The starting design is a nanobody (VHH) of 121 residues, set against a thioredoxin family protein from Microcella. Everything said here about structure and binding is computed, and none of it comes from an assay.

Target sequence: MPEQITIEVVHIDECPNWAETAEDLRGLLAELGRDDLDVDVRRVTTGNEALAAGFAGSPTILIDGDDPFPHGEPTGELACRVYVTEAGLRGRPSREQLRALLAEHLGA

Starting nanobody: QVQLVESGGGLVQAGGSLRLSCAASGFTISTFWAAWYRQAPGKEREWVAAINSGGSTTRYADSVKGRFTISRDNAKNTVYLQMNSLKPEDTAVYYCNVRRLLPDGRDLDYWGQGTQVTVSA

This is the structural model for those sequences.
Amino acid sequence: MPEQITIEVVHIDECPNWAETAEDLRGLLAELGRDDLDVDVRRVTTGNEALAAGFAGSPTILIDGDDPFPHGEPTGELACRVYVTEAGLRGRPSREQLRALLAEHLGA
Amino acid sequence: QVQLVESGGGLVQAGGSLRLSCAASGFTISTFWAAWYRQAPGKEREWVAAINSGGSTTRYADSVKGRFTISRDNAKNTVYLQMNSLKPEDTAVYYCNVRRLLPDGRDLDYWGQGTQVTVSA
Repeated sequence: MPEQITIEVVHIDECPNWAETAEDLRGLLAELGRDDLDVDVRRVTTGNEALAAGFAGSPTILIDGDDPFPHGEPTGELACRVYVTEAGLRGRPSREQLRALLAEHLGA
Repeated sequence: QVQLVESGGGLVQAGGSLRLSCAASGFTISTFWAAWYRQAPGKEREWVAAINSGGSTTRYADSVKGRFTISRDNAKNTVYLQMNSLKPEDTAVYYCNVRRLLPDGRDLDYWGQGTQVTVSA
């Protein structure tokens, strides 16, 4: 049986990097032969929604409900998130970070 | 007027230590991520270390992991880089950076002028 995981991108509308992040995840899944997996996008609008969703700044990426990035503590603050990438501080994970993340979870 | 000023650079022998400071003025850094970058002659600027606004999360490039420590003192509006076990390969101009992404689309991205670190064999 192929490995089954859930993938969510949790976002607020005001921080637009979620769209490119979701597109990269979908493209990477296709490259890995796993376009059978969905990337679910989840919009939050209140602090209570953010806490319930495990939101740690937009975009938050959850694999099986867990945030794999180091600054992943849930927060009620509706804010944009800074990611530490191989090239420095950015507003989203790099494509390479997303590739590594998916390979780790799908290669088991 | 927004300004970051690095200090603490200099000449040091291999195996030695230096502590860089980055002092901010004209704004408060407590809500910003902070990072250090470096640029050696003839090379592109590379990321070295990062710390989140509260100081609870730190990240390092592989080349400096275990030797360098980033820290911050929000009350003093200052970011630090402790550099131990220095190697000639660490020779570079070191730049302080702070960054905050606002929900209204503004990207606050401030840089210092750099401080020279030279590590002799």

Numbering runs sequentially along each chain, not by an antibody scheme. The nanobody sits on target loops, around the nonpolar V82, V84 and L89. Its CDR1 residues W33 and A35, framework residues Y37 and W47, and CDR2 residues A50, T57 and R59 cover this patch and its edges. From CDR3, R99 reaches target L89, and L101 rests on target C80 and V82.

Each candidate is made from, and compared with, the best design so far, called the template. Edits are always to the binder.

## Candidate 1: L101→G

L101 in CDR3 packs against target C80 and V82. With glycine there, the design is predicted to bind much more weakly, and no reliable pose emerges. Glycine removes the nonpolar side chain and loosens the backbone, and either could unseat the loop.

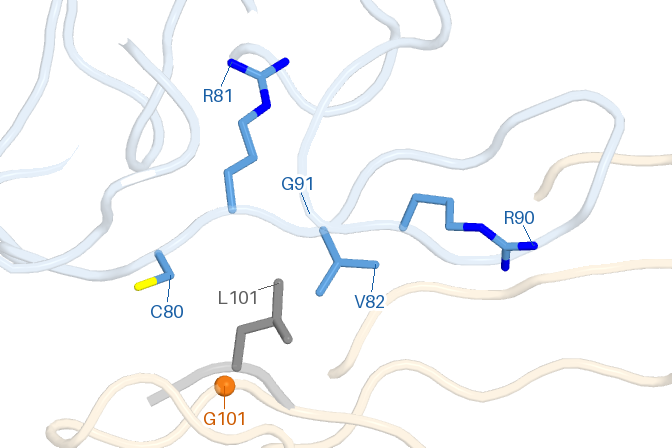
L101→G overlaid on the template's pose near target C80, V82 and G91, with the old side chain gray, the new residue orange and target residues blue. The close-ups each come from a single predicted structure, whose polar contacts are dashed; the text goes by what most predictions agree on, which may be fewer bonds.

## Candidate 2: D104→G

D104 in CDR3 has no lasting contact with the target. Replacing it with glycine is predicted to strengthen binding greatly. G104 forms a backbone-to-backbone hydrogen bond with target E14, and binder P103 now packs on target C15 and C80. Added flexibility, or the removal of a negative charge near E14, may let the loop settle closer. This becomes the template.

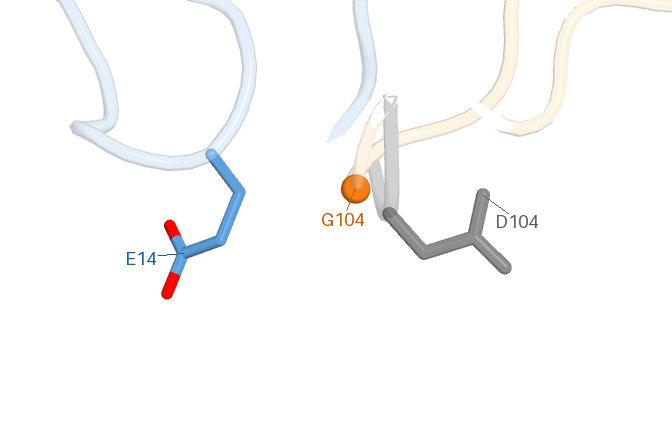
D104→G beside target E14.

## Candidate 3: L101→V and P103→L

In CDR3, L101 touches target V82, while P103 lies against target I12, C15 and C80. Computed binding goes down sharply with the pair. V101 touches C80 instead of V82, and L103 meets only E14. Shortening the leucine and losing the rigid proline could each spoil the fit.

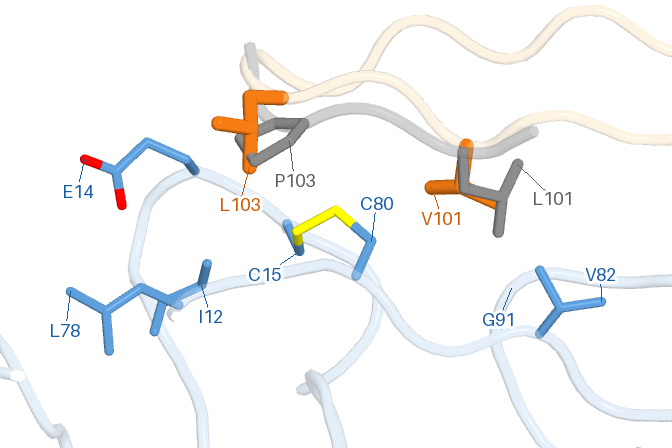
L101→V and P103→L among target I12, E14, C15, C80 and V82.

## Candidate 4: T57→R and L102→Q

T57 in CDR2 packs on target H71, and L102 in CDR3 only grazes target C80. This candidate is predicted to bind far worse and has no dependable pose. The old contacts are too sparse to explain the loss or assign it to either edit.

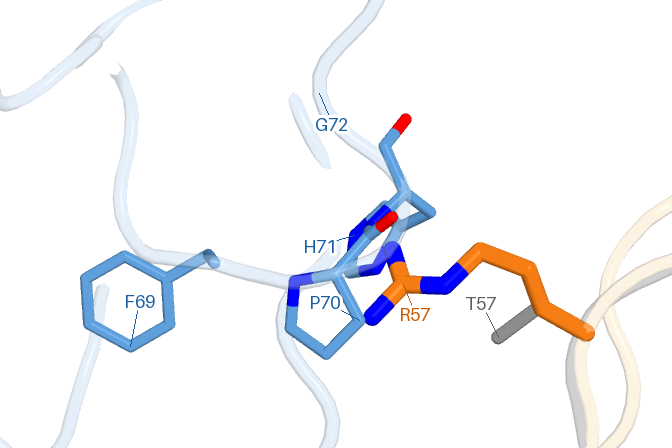
T57→R overlaid on the template's pose near target P70 and H71.

## Candidate 5: A35→Q and A50→D

A35 in CDR1 sits against target L89, and A50 in CDR2 against target V84. The edits are expected to reduce affinity substantially, and the placement becomes uncertain. Both put polar groups against nonpolar side chains, where they would probably shed water without finding hydrogen-bond partners.

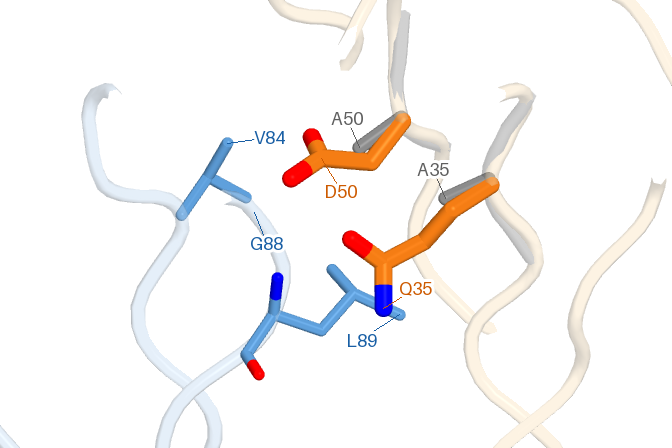
A35→Q and A50→D overlaid on the template's pose by target V84, G88 and L89.

## Candidate 6: L101→F

Here the CDR3 leucine that touches target V82 becomes an aromatic residue. The edit is predicted to weaken binding considerably. F101 keeps V82 and also reaches target R90 and G91, so a wider reach does not ensure a better fit. The flat, rigid ring may suit this spot less well than leucine's branched tip.

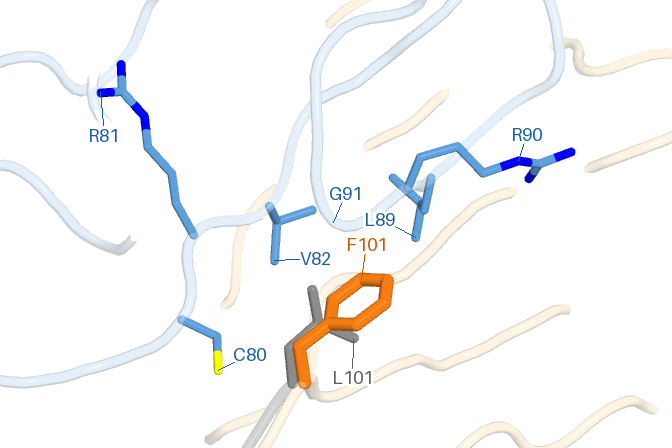
L101→F near target V82, R90 and G91.

## Candidate 7: A34→Y and R99→F

A34 in CDR1 barely reaches target L89. R99 in CDR3 packs on L89 and hydrogen-bonds to its backbone, but lies close to the like-charged target R90. Together the edits are predicted to weaken binding.

Y34 remains marginal, while F99 packs on target V82, L89, R90 and G91. The pose shifts: binder D109 gains a salt bridge with R90, and binder R59 a hydrogen bond to the V82 backbone. However, binder T57, L101 and P103 lose touch with target H71, V82 and C15, respectively. The added bulk may displace more useful packing than it supplies.

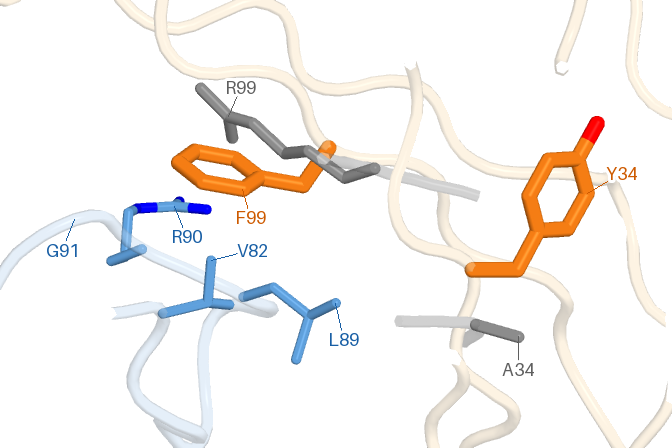
R99→F and A34→Y with target V82, L89, R90 and G91.

## Candidate 8: W33→Q and T57→Q

W33 in CDR1 spans target V82, V84 and L89, and T57 in CDR2 touches target H71. With glutamine at both positions, computed binding falls steeply and no convincing pose is found. Losing the broad indole ring over a nonpolar patch is a plausible cause, though the edit at 57 may contribute.

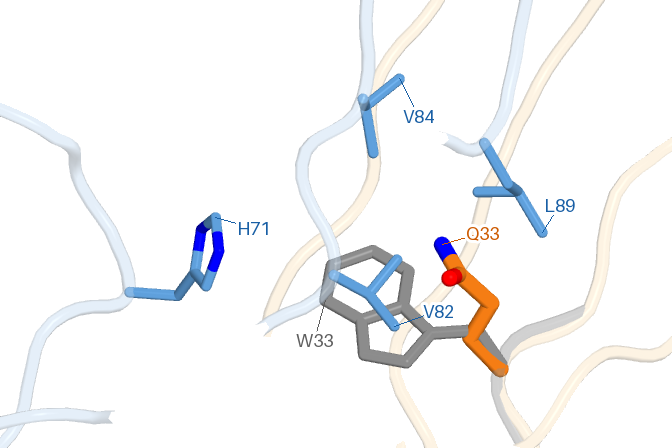
W33→Q overlaid on the template's pose against target V82, V84 and L89.

## Candidate 9: A34→M and R59→K

A34 in CDR1 makes only glancing contact with target L89, while R59 in CDR2 packs on target P70 and V84. The candidate is predicted to bind much worse, with no well-defined pose. Lysine keeps the charge but lacks arginine's flat guanidinium group, and methionine might disturb the nanobody's own packing. The two effects cannot be separated.

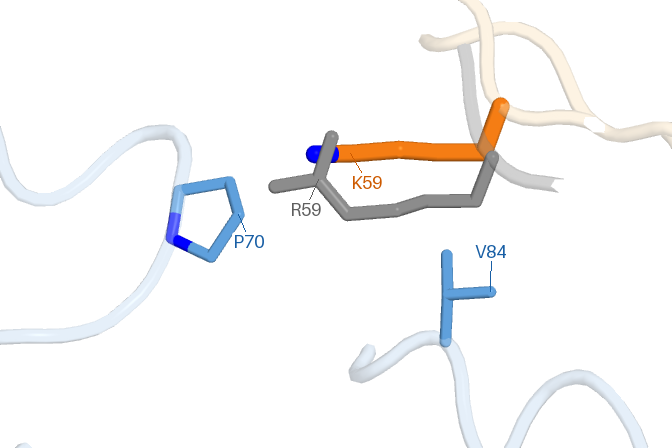
R59→K near target P70 and V84.

## Candidate 10: W33→Y

Tyrosine replaces the CDR1 tryptophan lying over target V82, V84 and L89. This is expected to reduce affinity greatly, and the model gives no trustworthy pose. Aromatic character alone seems insufficient, perhaps because tyrosine covers less of the patch and brings a hydroxyl to it.

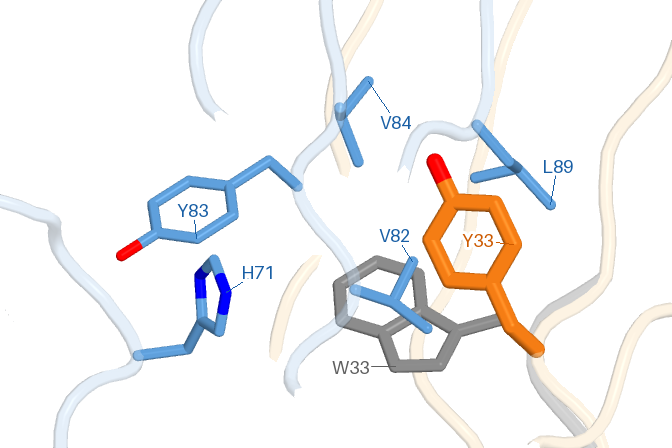
W33→Y overlaid on the template's pose near target V82, V84 and L89.

## Candidate 11: T57→W and L101→N

T57 in CDR2 contacts target H71, and L101 in CDR3 contacts target V82. The resulting design is predicted to bind far more weakly. In a shifted pose, W57 still touches H71, while N101 packs on target C80 and hydrogen-bonds to the backbone of target R81. That bond may be a poor exchange for leucine's nonpolar fit, although the bulky tryptophan could also be responsible.

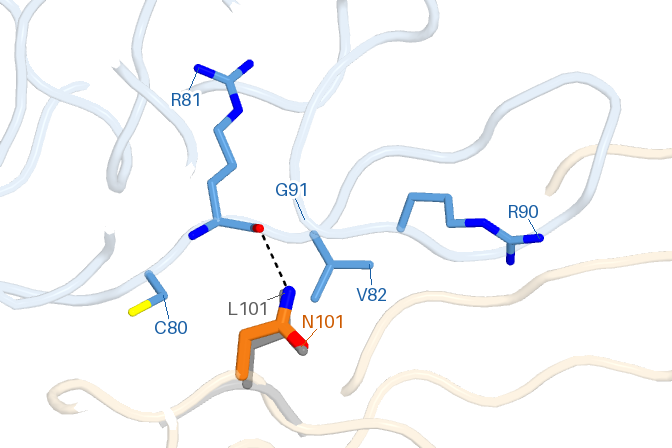
L101→N beside target C80, R81 and V82.

## Candidate 12: W33→S

Serine takes the place of W33, which covers target V82, V84 and L89 from CDR1. Computed binding drops a long way, and the pose is unresolved. Together with the tyrosine result, this suggests that the patch needs tryptophan's large nonpolar face.

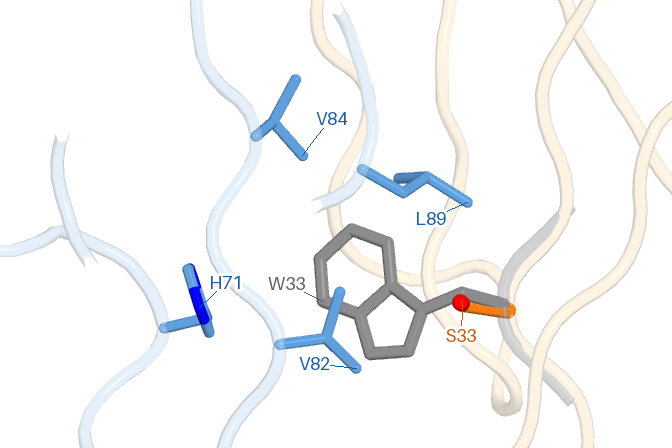
W33→S overlaid on the template's pose by target V82, V84 and L89.

## Candidate 13: R99→L and L102→I

Both edits fall in CDR3. R99 packs on target L89 and bonds to its backbone, close to the positive target R90, while L102 just brushes target C80. The pair is predicted to strengthen binding.

L99 packs on target V82, L89 and R90, and I102 has no steady contact. Binder D109 gains a salt bridge with R90, although binder T57 loses target H71 and binder P103 loses target C15 and C80. Relief of charge repulsion probably helps, but F99 also removed the charge in a candidate that fared worse. Leucine's smaller size may matter, as may the accompanying edits. Both changes enter the template.

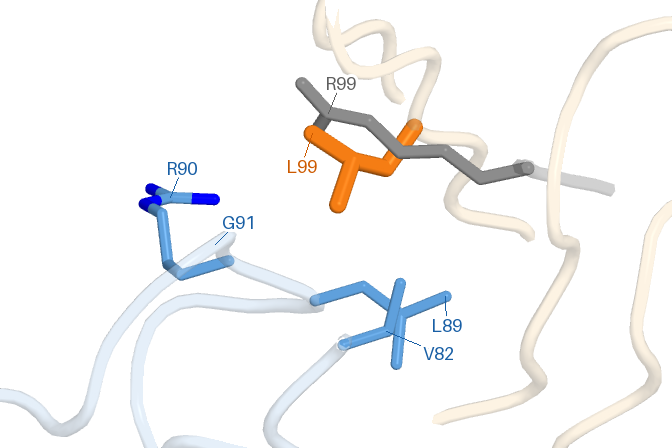
R99→L against target V82, L89 and R90.

## Candidate 14: G104→D and D109→E

In this template's CDR3, G104 only skims target E14 and P16, and D109 forms the salt bridge with target R90. Computed binding stays about the same, so the template is kept. E109 preserves the bridge, and D104 makes no stable contact. Glycine's earlier advantage may depend on how closely the loop approaches E14, or the two edits may offset each other.

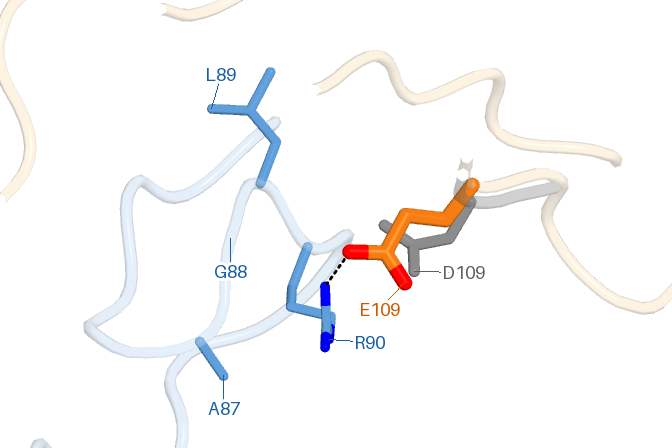
D109→E beside target R90.

## Candidate 15: L101→Y

L101 in CDR3 now nestles against target C80, V82 and G91. Tyrosine there is predicted to weaken binding by a wide margin. Y101 keeps C80 and G91 and hydrogen-bonds to the G91 backbone, but loses V82. As with phenylalanine, the ring seems the wrong shape for this spot.

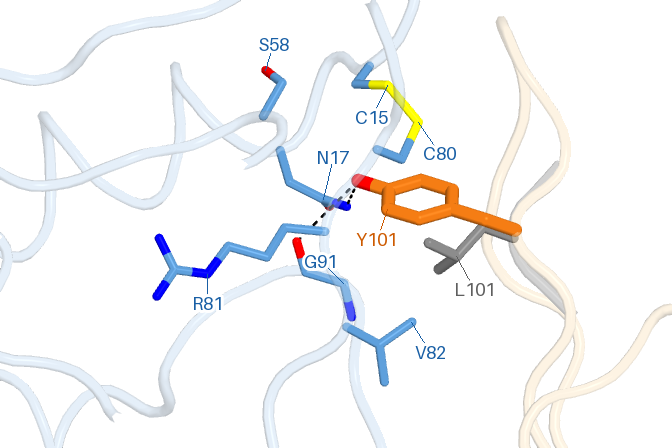
L101→Y among target C80, V82 and G91.

## Candidate 16: A50→L and L108→E

A50 in CDR2 scarcely touches target L89, and L108 in CDR3 has no consistent target contact. These edits are expected to enhance affinity. L50 lightly touches target V84 and L89, E108 stays unengaged, and binder P103 regains target C15 and C80. The edited residues' own contacts explain little, so the benefit may come indirectly through the seating of CDR3. Both edits are carried into the template.

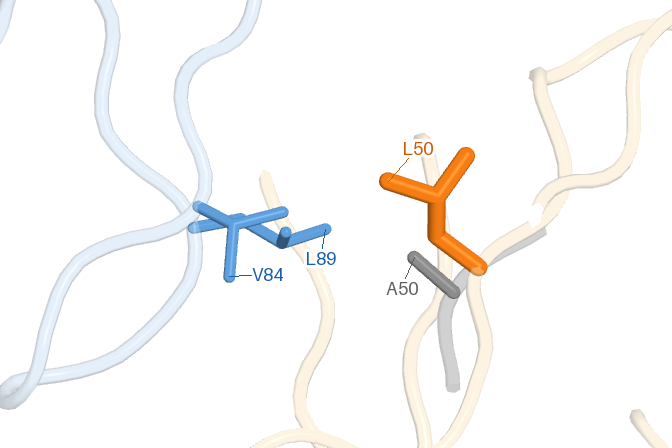
A50→L near target V84 and L89.

## Candidate 17: L101→G and I102→L

Within CDR3, L101 packs on target C80, V82 and G91, and I102 grazes C80. This candidate is predicted to bind worse. Neither new residue holds a contact. Binder D107 gains a hydrogen bond to the G91 backbone, but binder P103 loses target C15 and C80, and binder G104 loses its bond with target E14. This suggests that L101 also braces the loop tip.

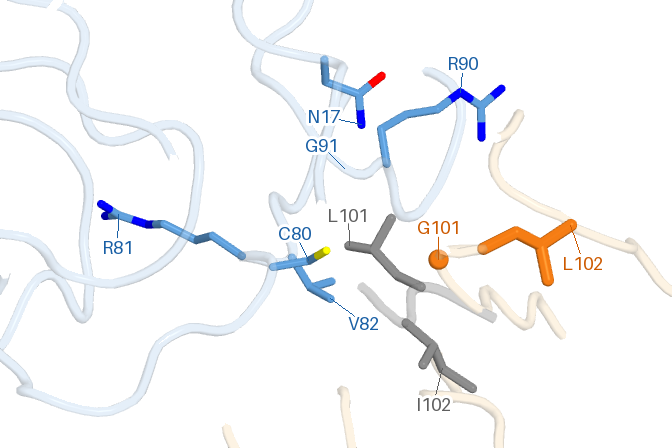
L101→G and I102→L near target C80, V82 and G91.

## The best design

Candidate 16 is the best overall, carrying A50→L, R99→L, L102→I, D104→G and L108→E. It is predicted to bind much more tightly than the starting design, and its interface is modelled with confidence.

Final sequence: QVQLVESGGGLVQAGGSLRLSCAASGFTISTFWAAWYRQAPGKEREWVALINSGGSTTRYADSVKGRFTISRDNAKNTVYLQMNSLKPEDTAVYYCNVLRLIPGGRDEDYWGQGTQVTVSA

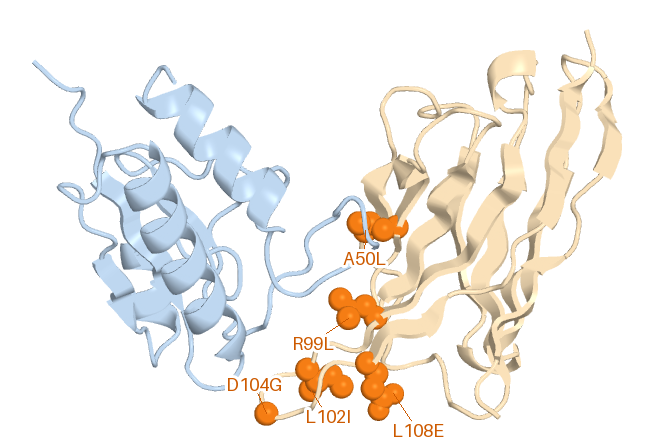
The final complex, with the target pale blue, the binder pale orange and side chains that differ from the start as orange spheres.

## What the target wants

The predictions favor well-fitted nonpolar side chains over target C80, V82, V84 and L89. The clearest preferences are binder W33 on V82 and binder L101 between C80, V82 and G91. Binder A35, W47 and L99 complete the cover, with Y37 and W111 against target G88.

At the CDR3 tip, they favor P103 against target I12, C15 and C80, followed by G104, whose backbone bonds to target E14. Glycine's benefit is large in the starting design but less certain later.

Polar contacts surround this core. Binder R59 hydrogen-bonds to target H71, D107 to target N17, Y37 to the backbone of target T85 and G88, and N97 to that of target L89. Target R90 appears best served by an acid at binder position 109, either aspartate or glutamate, with neutral leucine nearby at 99.

The predictions argue against smaller residues at binder position 33, and against glycine or aromatic rings at 101. On the weaker evidence of paired edits, they also disfavor polar groups at 35 and 50, larger residues at 34 and 57, and replacing R59 or P103.